The starting design is a 122-residue nanobody that sits against a mostly helical face of a Nif11 domain-containing protein from Synechococcales. In this document, structures and effects on binding are inferred by computation, not observed.

Target sequence: MASDQFYLFAALASFSTEIQEKLRRVQTPEAILEIAAQHGYEITLEQLSYYADRLNGEHWIWVNKGEAWRKRFFAKERQLDLQSA

Starting nanobody, numbered sequentially along the chain: QVQLQESGGGSVQAGGSLTLSCAASGYDDDLDIMGWFRQAPGKENEGVAAIIIGSGGTTYADSVKGRFTISRDNAKDTVYLRMNSLKPEDTAIYYCASDNLLRNIFGNFKYWGQGTQVTVSS

Backbone model:
Amino acid sequence: MASDQFYLFAALASFSTEIQEKLRRVQTPEAILEIAAQHGYEITLEQLSYYADRLNGEHWIWVNKGEAWRKRFFAKERQLDLQSA
Amino acid sequence: QVQLQESGGGSVQAGGSLTLSCAASGYDDDLDIMGWFRQAPGKENEGVAAIIIGSGGTTYADSVKGRFTISRDNAKDTVYLRMNSLKPEDTAIYYCASDNLLRNIFGNFKYWGQGTQVTVSS
Repeated sequence: MASDQFYLFAALASFSTEIQEKLRRVQTPEAILEIAAQHGYEITLEQLSYYADRLNGEHWIWVNKGEAWRKRFFAKERQLDLQSA
Repeated sequence: QVQLQESGGGSVQAGGSLTLSCAASGYDDDLDIMGWFRQAPGKENEGVAAIIIGSGGTTYADSVKGRFTISRDNAKDTVYLRMNSLKPEDTAIYYCASDNLLRNIFGNFKYWGQGTQVTVSS
């Protein structure tokens, strides 16, 4: 599943220092969606999670942290947070 | 091998307009994006605009939104950057670049032109 908006946001993130600084500070995948929306791009968690292992830029918080960390970032922490109300 | 050649640079007064062209020759099936970057004296290279080759979707750096327009011809071998309302801070060498968005070297475009100078005087 691919969308021009995801591809265009990923390209913008690769050359925008403003967006890279924001991306380095995220604590959740949803924060990335919010950054994209602030810049006019609608992306989904499904897209982000699906492509995450192919995104190489150091501005993606999971790069160089290993597969287990990346999967935890996208899955279990978010589900547990929603359940703990 | 893909070769990229920029043209259309020059000198213009602030408020003026220029259109840059980037002609691509050669072949690489994996390419799906073309873009423009610029480097001002003493500054790092920065992205300006990009276009998805197949669909024509575009993205712009915040500093040029509303002033610059990236486009392509129907054969998809030439990309244009129409620059309106130019400011002295737009002065830079402008480079055309091309790549595949899903390659594991995102952020470092694979093919680059040699650059064309744009100078905007006040």

In CDR2, I52 and T59 rest against target L8, while S55 and T59 hydrogen bond to target D4 and Y41, respectively. In CDR3, L101 and L102 meet target Y7, L102 also reaches target Y51, and F106 lies against target A10 and L55. Framework D62 sits near the like charge of target E18. All mutations are in the nanobody, and each design is built on and compared with the working design, the best so far.

The first design makes I105S in CDR3, where the isoleucine has no lasting target contact. Predicted stability is essentially unchanged, so the starting design stays. The serine touches and hydrogen bonds to target N56, but with no apparent net benefit.

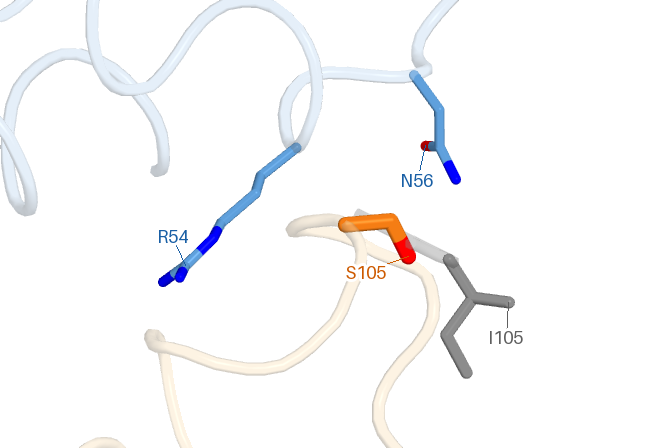
I105S near target R54 and N56, with the old side chain gray, the new one orange and target residues blue. Throughout, dashed lines are the polar contacts of just the one model drawn; the discussion ignores those that don't recur across predictions.

Next, G57W replaces a CDR2 glycine that grazes target D4 and L8, and F106W enlarges the ring against target A10 and L55. The pair is predicted to destabilize the complex and is dropped. No reliable pose emerges; either tryptophan may be too bulky.

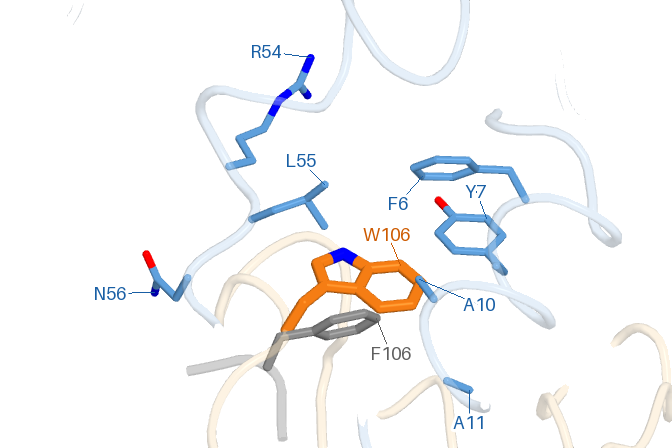
F106W with target F6, Y7, A10, A11 and R54 to N56.

S55N changes the hydrogen-bond partner of target D4, while G57I adds a branched side chain beside target D4 and L8. This too is predicted to destabilize the complex and is set aside, with the placement uncertain. Both designs that fill position 57 fare poorly, hinting at limited room, though neither isolates it.

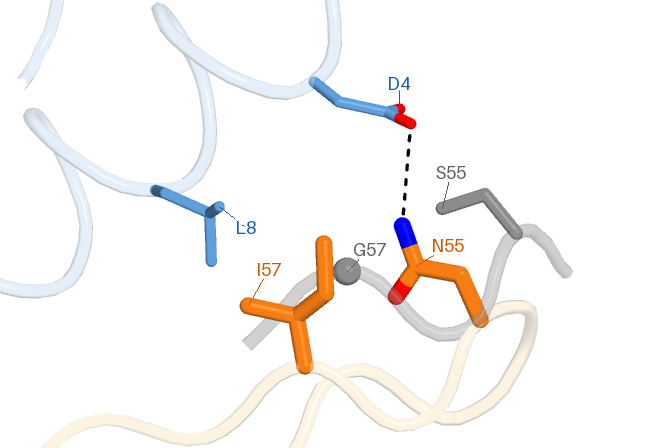
G57I and S55N with target D4 and L8.

T59V removes the hydroxyl from the residue touching target L8 and Y41, and G107Q replaces a CDR3 glycine just reaching target S14. The complex is predicted to be about as stable, and the working design stands. V59 contacts target L8, L12 and F15, and Q107 meets target H59. Added nonpolar contact may offset the lost Y41 hydrogen bond.

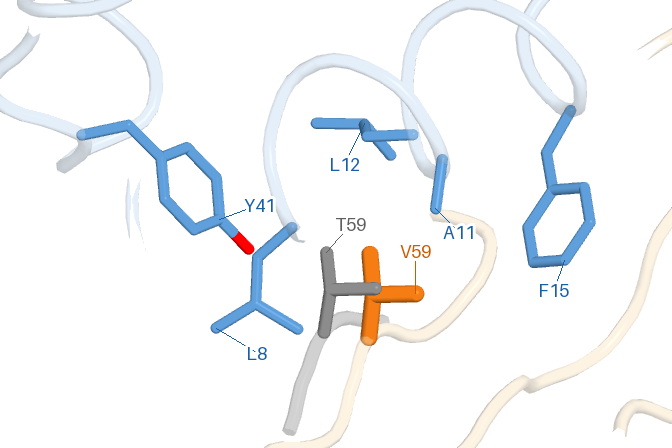
T59V with target L8, A11, L12, F15 and Y41.

Another design combines T59Y, at target L8 and Y41, with F106I, at target A10 and L55, and G107W, near target S14. It is predicted to destabilize the complex and is not kept. With no dependable pose, crowding by the new rings cannot be separated from loss of the phenylalanine.

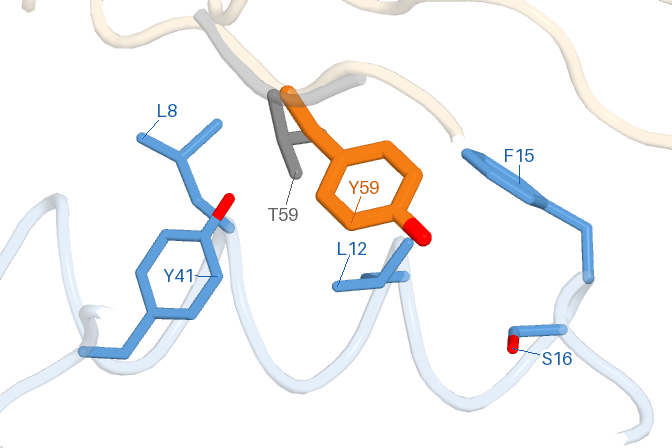
T59Y, laid onto the earlier pose, with target L8, L12, F15, S16 and Y41.

T59R alone swaps the same threonine, beside target L8 and Y41, for arginine. The mutation is predicted to destabilize the complex, so threonine stays. The pose is unresolved, but a long, charged side chain probably suits this largely nonpolar patch poorly.

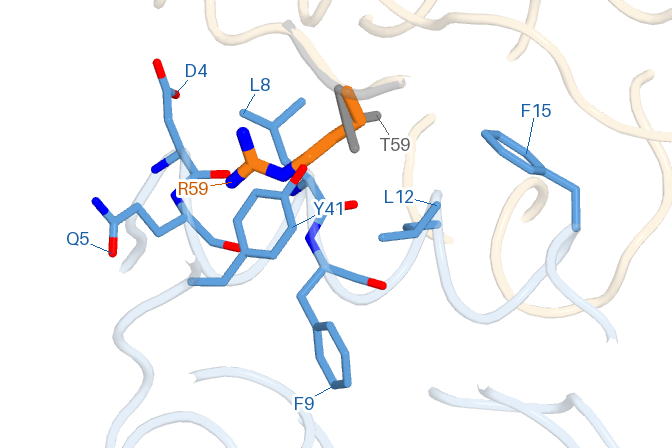
T59R, laid onto the earlier pose, with target residues including L8, F15 and Y41.

I33M alters a CDR1 residue that only brushes target A11, and I53M a CDR2 residue with no steady contact. Together they are predicted to stabilize the complex, giving a new working design. M33 lies against target Y7 and A11, while M53 stays out of contact. The reach of the unbranched M33 is a plausible reason, though it is not tested alone.

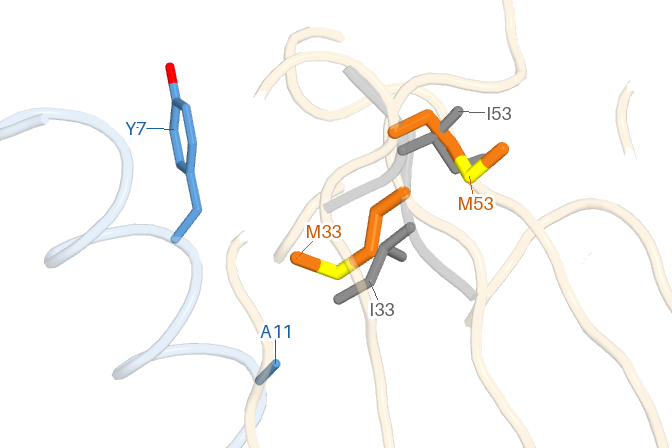
I33M and I53M with target Y7 and A11.

In CDR3, L101V shortens a residue on target Y7, while I105G and N108E change two without steady contacts. The set is predicted to stabilize the complex and is carried forward. The pose shifts: V101 keeps target Y7, G105 skims target R54 and N56, and E108 touches and hydrogen bonds to target N56. Nanobody D32 and D99 now engage target Y7, the latter by a hydrogen bond, and F109 meets target A11. Glycine's flexibility and the new polar link may help the loop settle, but the credit belongs to the set.

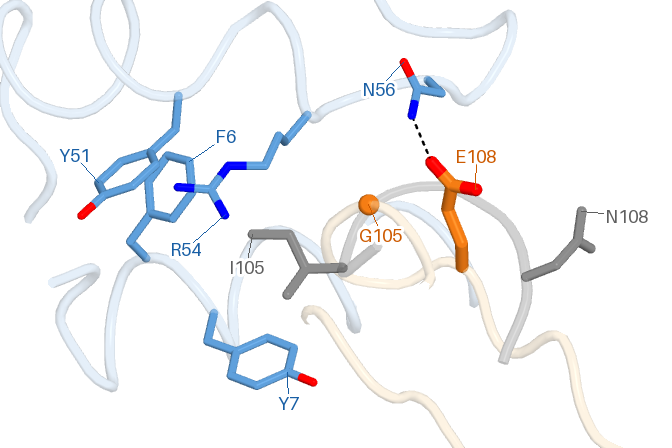
I105G and N108E with target F6, Y7, Y51, R54 and N56.

I52L reshapes a residue now touching target D4, Y7 and L8, and V101I lengthens one on target Y7. These are predicted to destabilize the complex and are discarded. Both keep their partners, yet D32 and D99 lose target Y7 and F109 loses target A11. Even conservative swaps seem able to disturb the surrounding fit.

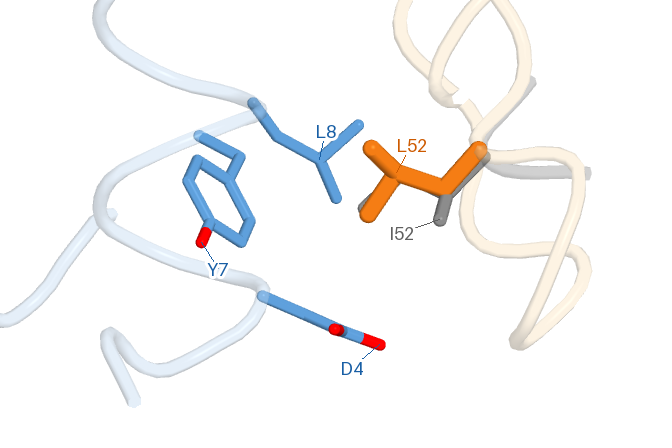
I52L with target D4, Y7 and L8.

I52Q and T59N put amides at the CDR2 contacts with target D4, Y7, L8, F15 and Y41. With them, F106W enlarges a ring now nestled among target A2, F6, Y7, Y51 and R54. The design is predicted to destabilize the complex severely and is dropped. No credible pose is found; polar groups on a nonpolar patch and an overfilled pocket are both possible causes.

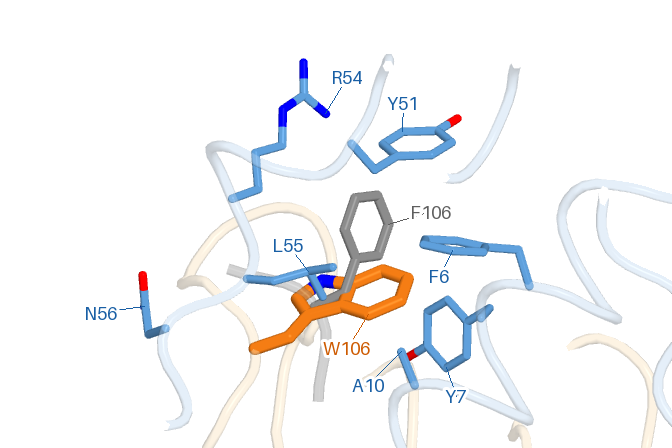
F106W with target residues including F6, Y7, Y51 and R54.

M33I reverts the contact with target Y7 and A11, I52V trims the one with target D4, Y7 and L8, and E108H replaces the partner of target N56. Strong destabilization is predicted, and the working design stands. I33 only brushes target A11, V52 keeps just target L8, and H108 grazes target S14. The D99 bond to target Y7 also goes, suggesting that too little remains to hold that ring.

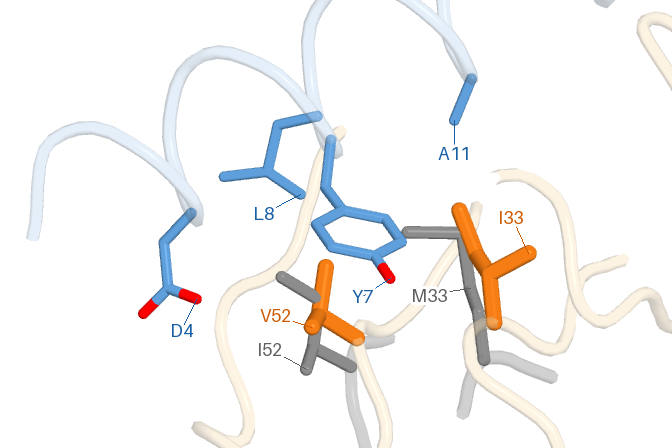
I52V and M33I with target D4, Y7, L8 and A11.

M34I changes a CDR1 residue with no steady target contact. It is predicted to stabilize the complex and joins the working design. I34 makes no contact either, but nanobody N104 gains a backbone hydrogen bond with target N56. This position usually faces the nanobody core, so the effect may be indirect; the contacts do not settle it.

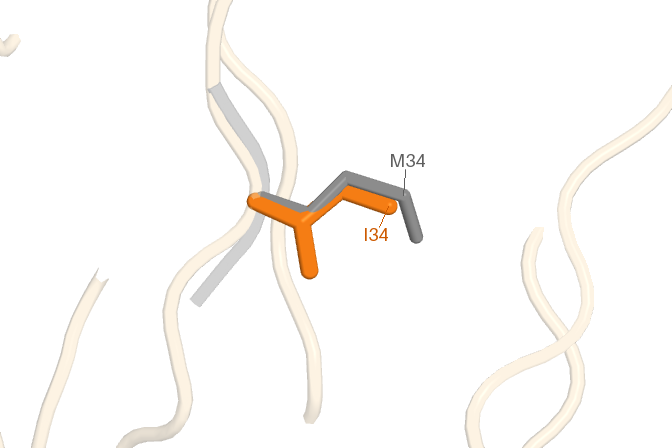
M34I, with no target residue close enough to be drawn.

M33W enlarges the residue on target Y7 and A11, and A50L the CDR2 residue on target F15. The pair is predicted to destabilize the complex greatly and is not retained. The pose shifts, with L50 against target A11 and F15 but W33 out of contact, and D32 and D99 lose target Y7. The added bulk probably prevents close seating on the helix.

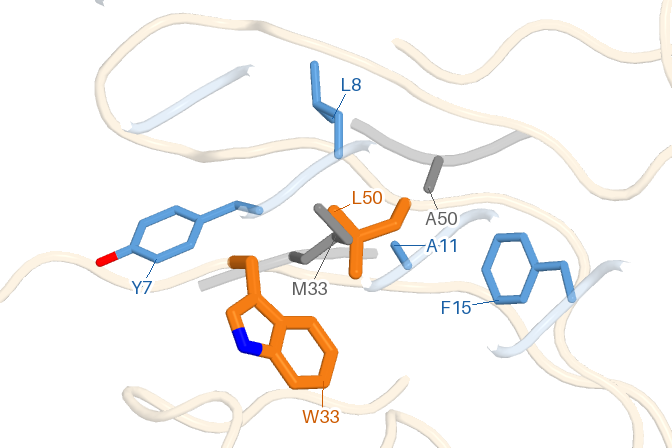
A50L and M33W with target Y7, L8, A11 and F15.

L102I and G105P alter CDR3 residues that lightly touch target R54 and, for the glycine, target N56. A large destabilization is predicted, so neither is kept. In a shifted pose, I102 grazes target Y51 and P105 meets target Y7 and Y51, while D32, D99 and N104 lose their partners. Proline may forbid a loop shape that glycine allows.

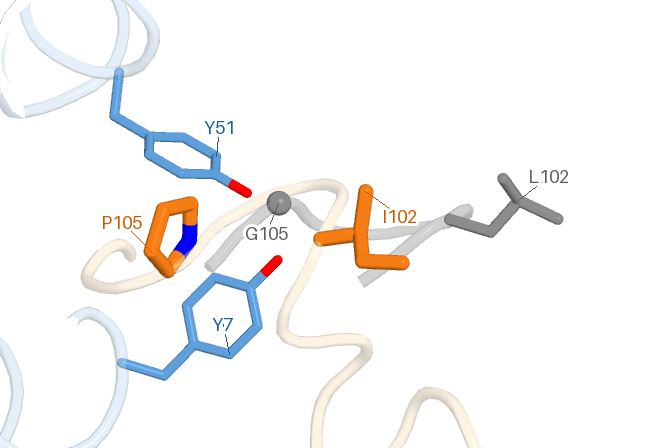
G105P and L102I with target Y7 and Y51, the old binder laid onto the new pose.

L102P, beside target R54, comes with F106Y, in the pocket around target F6, Y7 and Y51, and F109D, on target A11. This design is predicted to destabilize the complex sharply and is dropped. The pose moves: P102 meets target Y51, Y106 has only a backbone hydrogen bond with target N56, and D109 has no contact. Losing both phenylalanine contacts is a likely cost, though proline may also distort the loop.

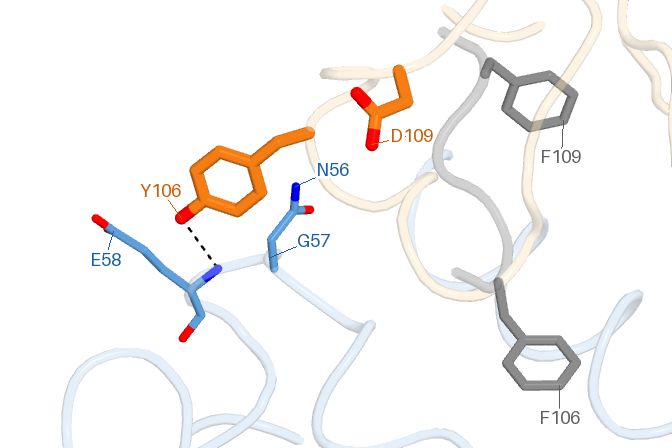
F106Y and F109D with target N56, G57 and E58, the old binder laid onto the new pose.

S55F and D99A remove hydrogen-bond partners of target D4 and Y7, respectively, and G107Q replaces a glycine skimming target Y7, A10, A11 and S14. They are predicted to destabilize the complex heavily and are left out. F55 touches target D4, Y7 and L8 in a shifted pose, but A99 and Q107 make no steady contact, and D32 and M33 lose target Y7. The new ring apparently cannot replace what is lost.

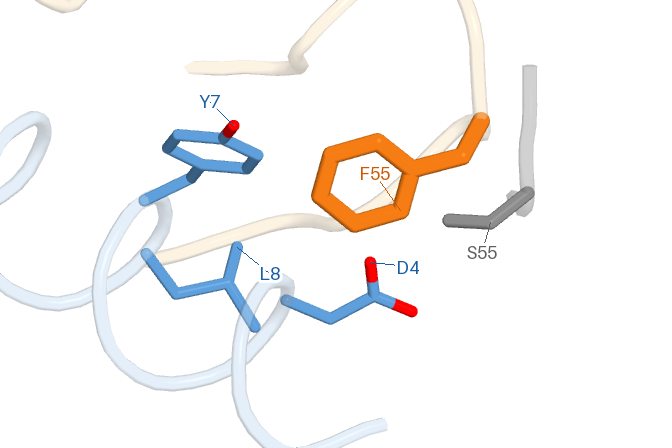
S55F with target D4, Y7 and L8.

T59A shrinks the contact with target L8, F15 and Y41, F106W enlarges the pocket residue by target Y7, and E108P removes the partner of the target N56 and G57 backbone. Marked destabilization is predicted, and the working design holds. The pose shifts, leaving A59 with glancing contacts and P108 with none, while W106 lies against target Y7, A10 and L55. Several anchors seem to loosen at once.

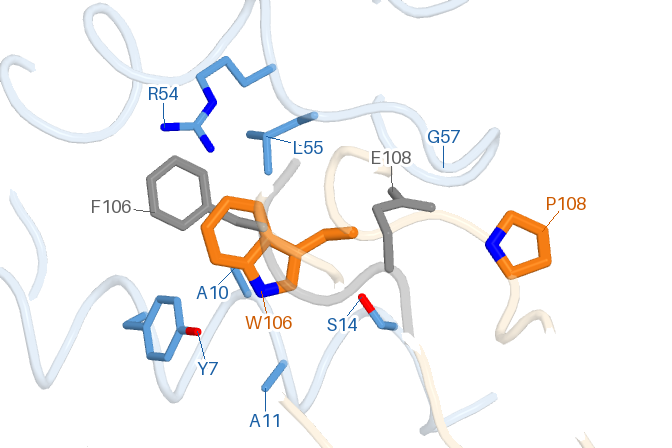
F106W and E108P with target residues including Y7, A10, L55 and G57.

I52L, at target D4, Y7 and L8, is now joined by D99Y, at the hydrogen bond to target Y7, and L102R, near target R54. The combination is predicted to destabilize the complex substantially and is discarded. L52 keeps its partners, Y99 only grazes target Y7 and A11, and R102 stays near target R54. The lost hydrogen bond and the neighboring positive charges could both contribute.

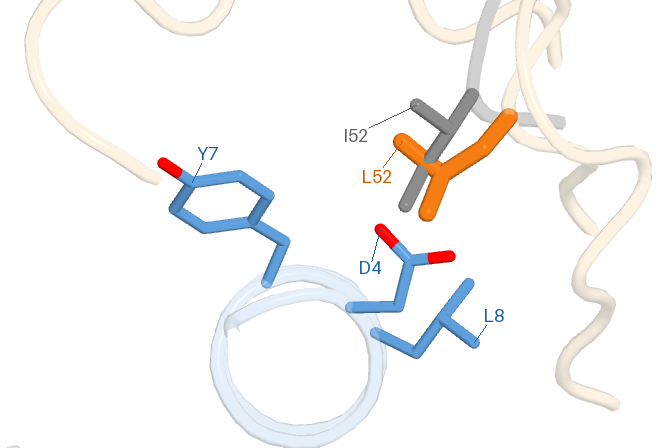
I52L with target D4, Y7 and L8.

V101W enlarges a residue that touches target Y7 and makes a backbone hydrogen bond with target R54, and N104S shortens the partner of target N56. The pair is predicted to destabilize the complex and is not adopted. W101 keeps both interactions, but S104 only brushes target R54, and E108 trades its bonds to the target N56 and G57 backbone for another with N56. A weakened hold on this target loop may explain the result.

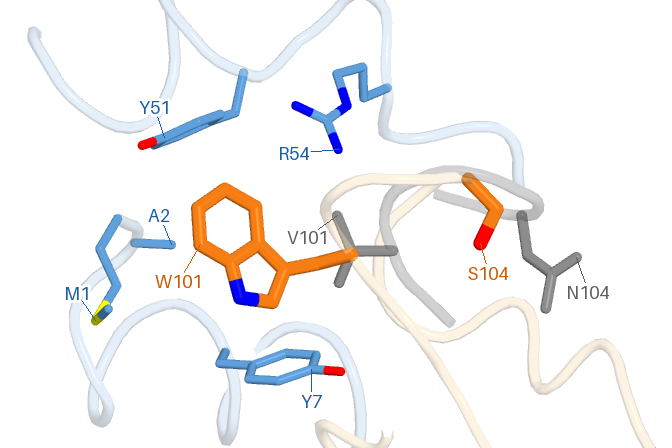
V101W and N104S with target M1, A2, Y7, Y51 and R54.

The best design overall carries I33M, M34I, I53M, L101V, I105G and N108E. It is predicted to form a far more stable complex than the starting design, with a confidently modelled interface.

Final sequence: QVQLQESGGGSVQAGGSLTLSCAASGYDDDLDMIGWFRQAPGKENEGVAAIIMGSGGTTYADSVKGRFTISRDNAKDTVYLRMNSLKPEDTAIYYCASDNVLRNGFGEFKYWGQGTQVTVSS

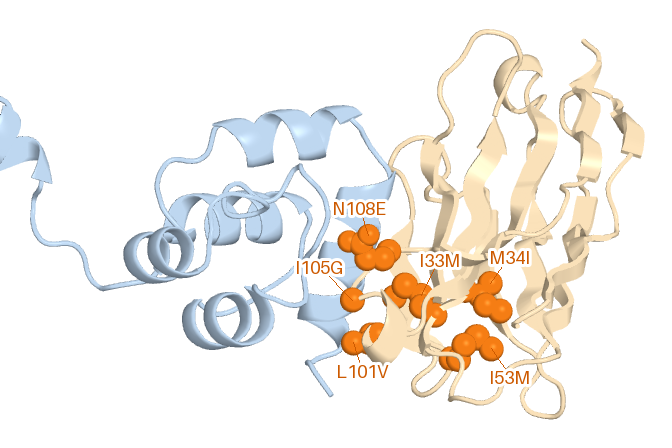
The final complex, with the target pale blue, the nanobody pale orange and side chains that differ from the start as orange spheres.

The predictions favor a binder that surrounds target Y7, using D32, a flexible M33, nonpolar I52 and V101, and a hydrogen bond from D99. They favor phenylalanine at 106, among target A2, F6, Y7, Y51 and R54, and at 109, on target A11. Target L8 and F15 appear to suit a compact T59, with F37, A50 and the G47 backbone also meeting F15. Polar links complete the interface: S55 to target D4, and N104 and E108 to the target loop around N56. Away from the target, isoleucine is favored at 34.

The predictions disfavor arginine at 59. More tentatively, since these mutations come in groups, they argue against bulk at 33, 50 and 57, proline in CDR3, and replacing I52, D99 or F106. Above all, they disfavor losing the contacts around target Y7, even when a new side chain gains contacts of its own.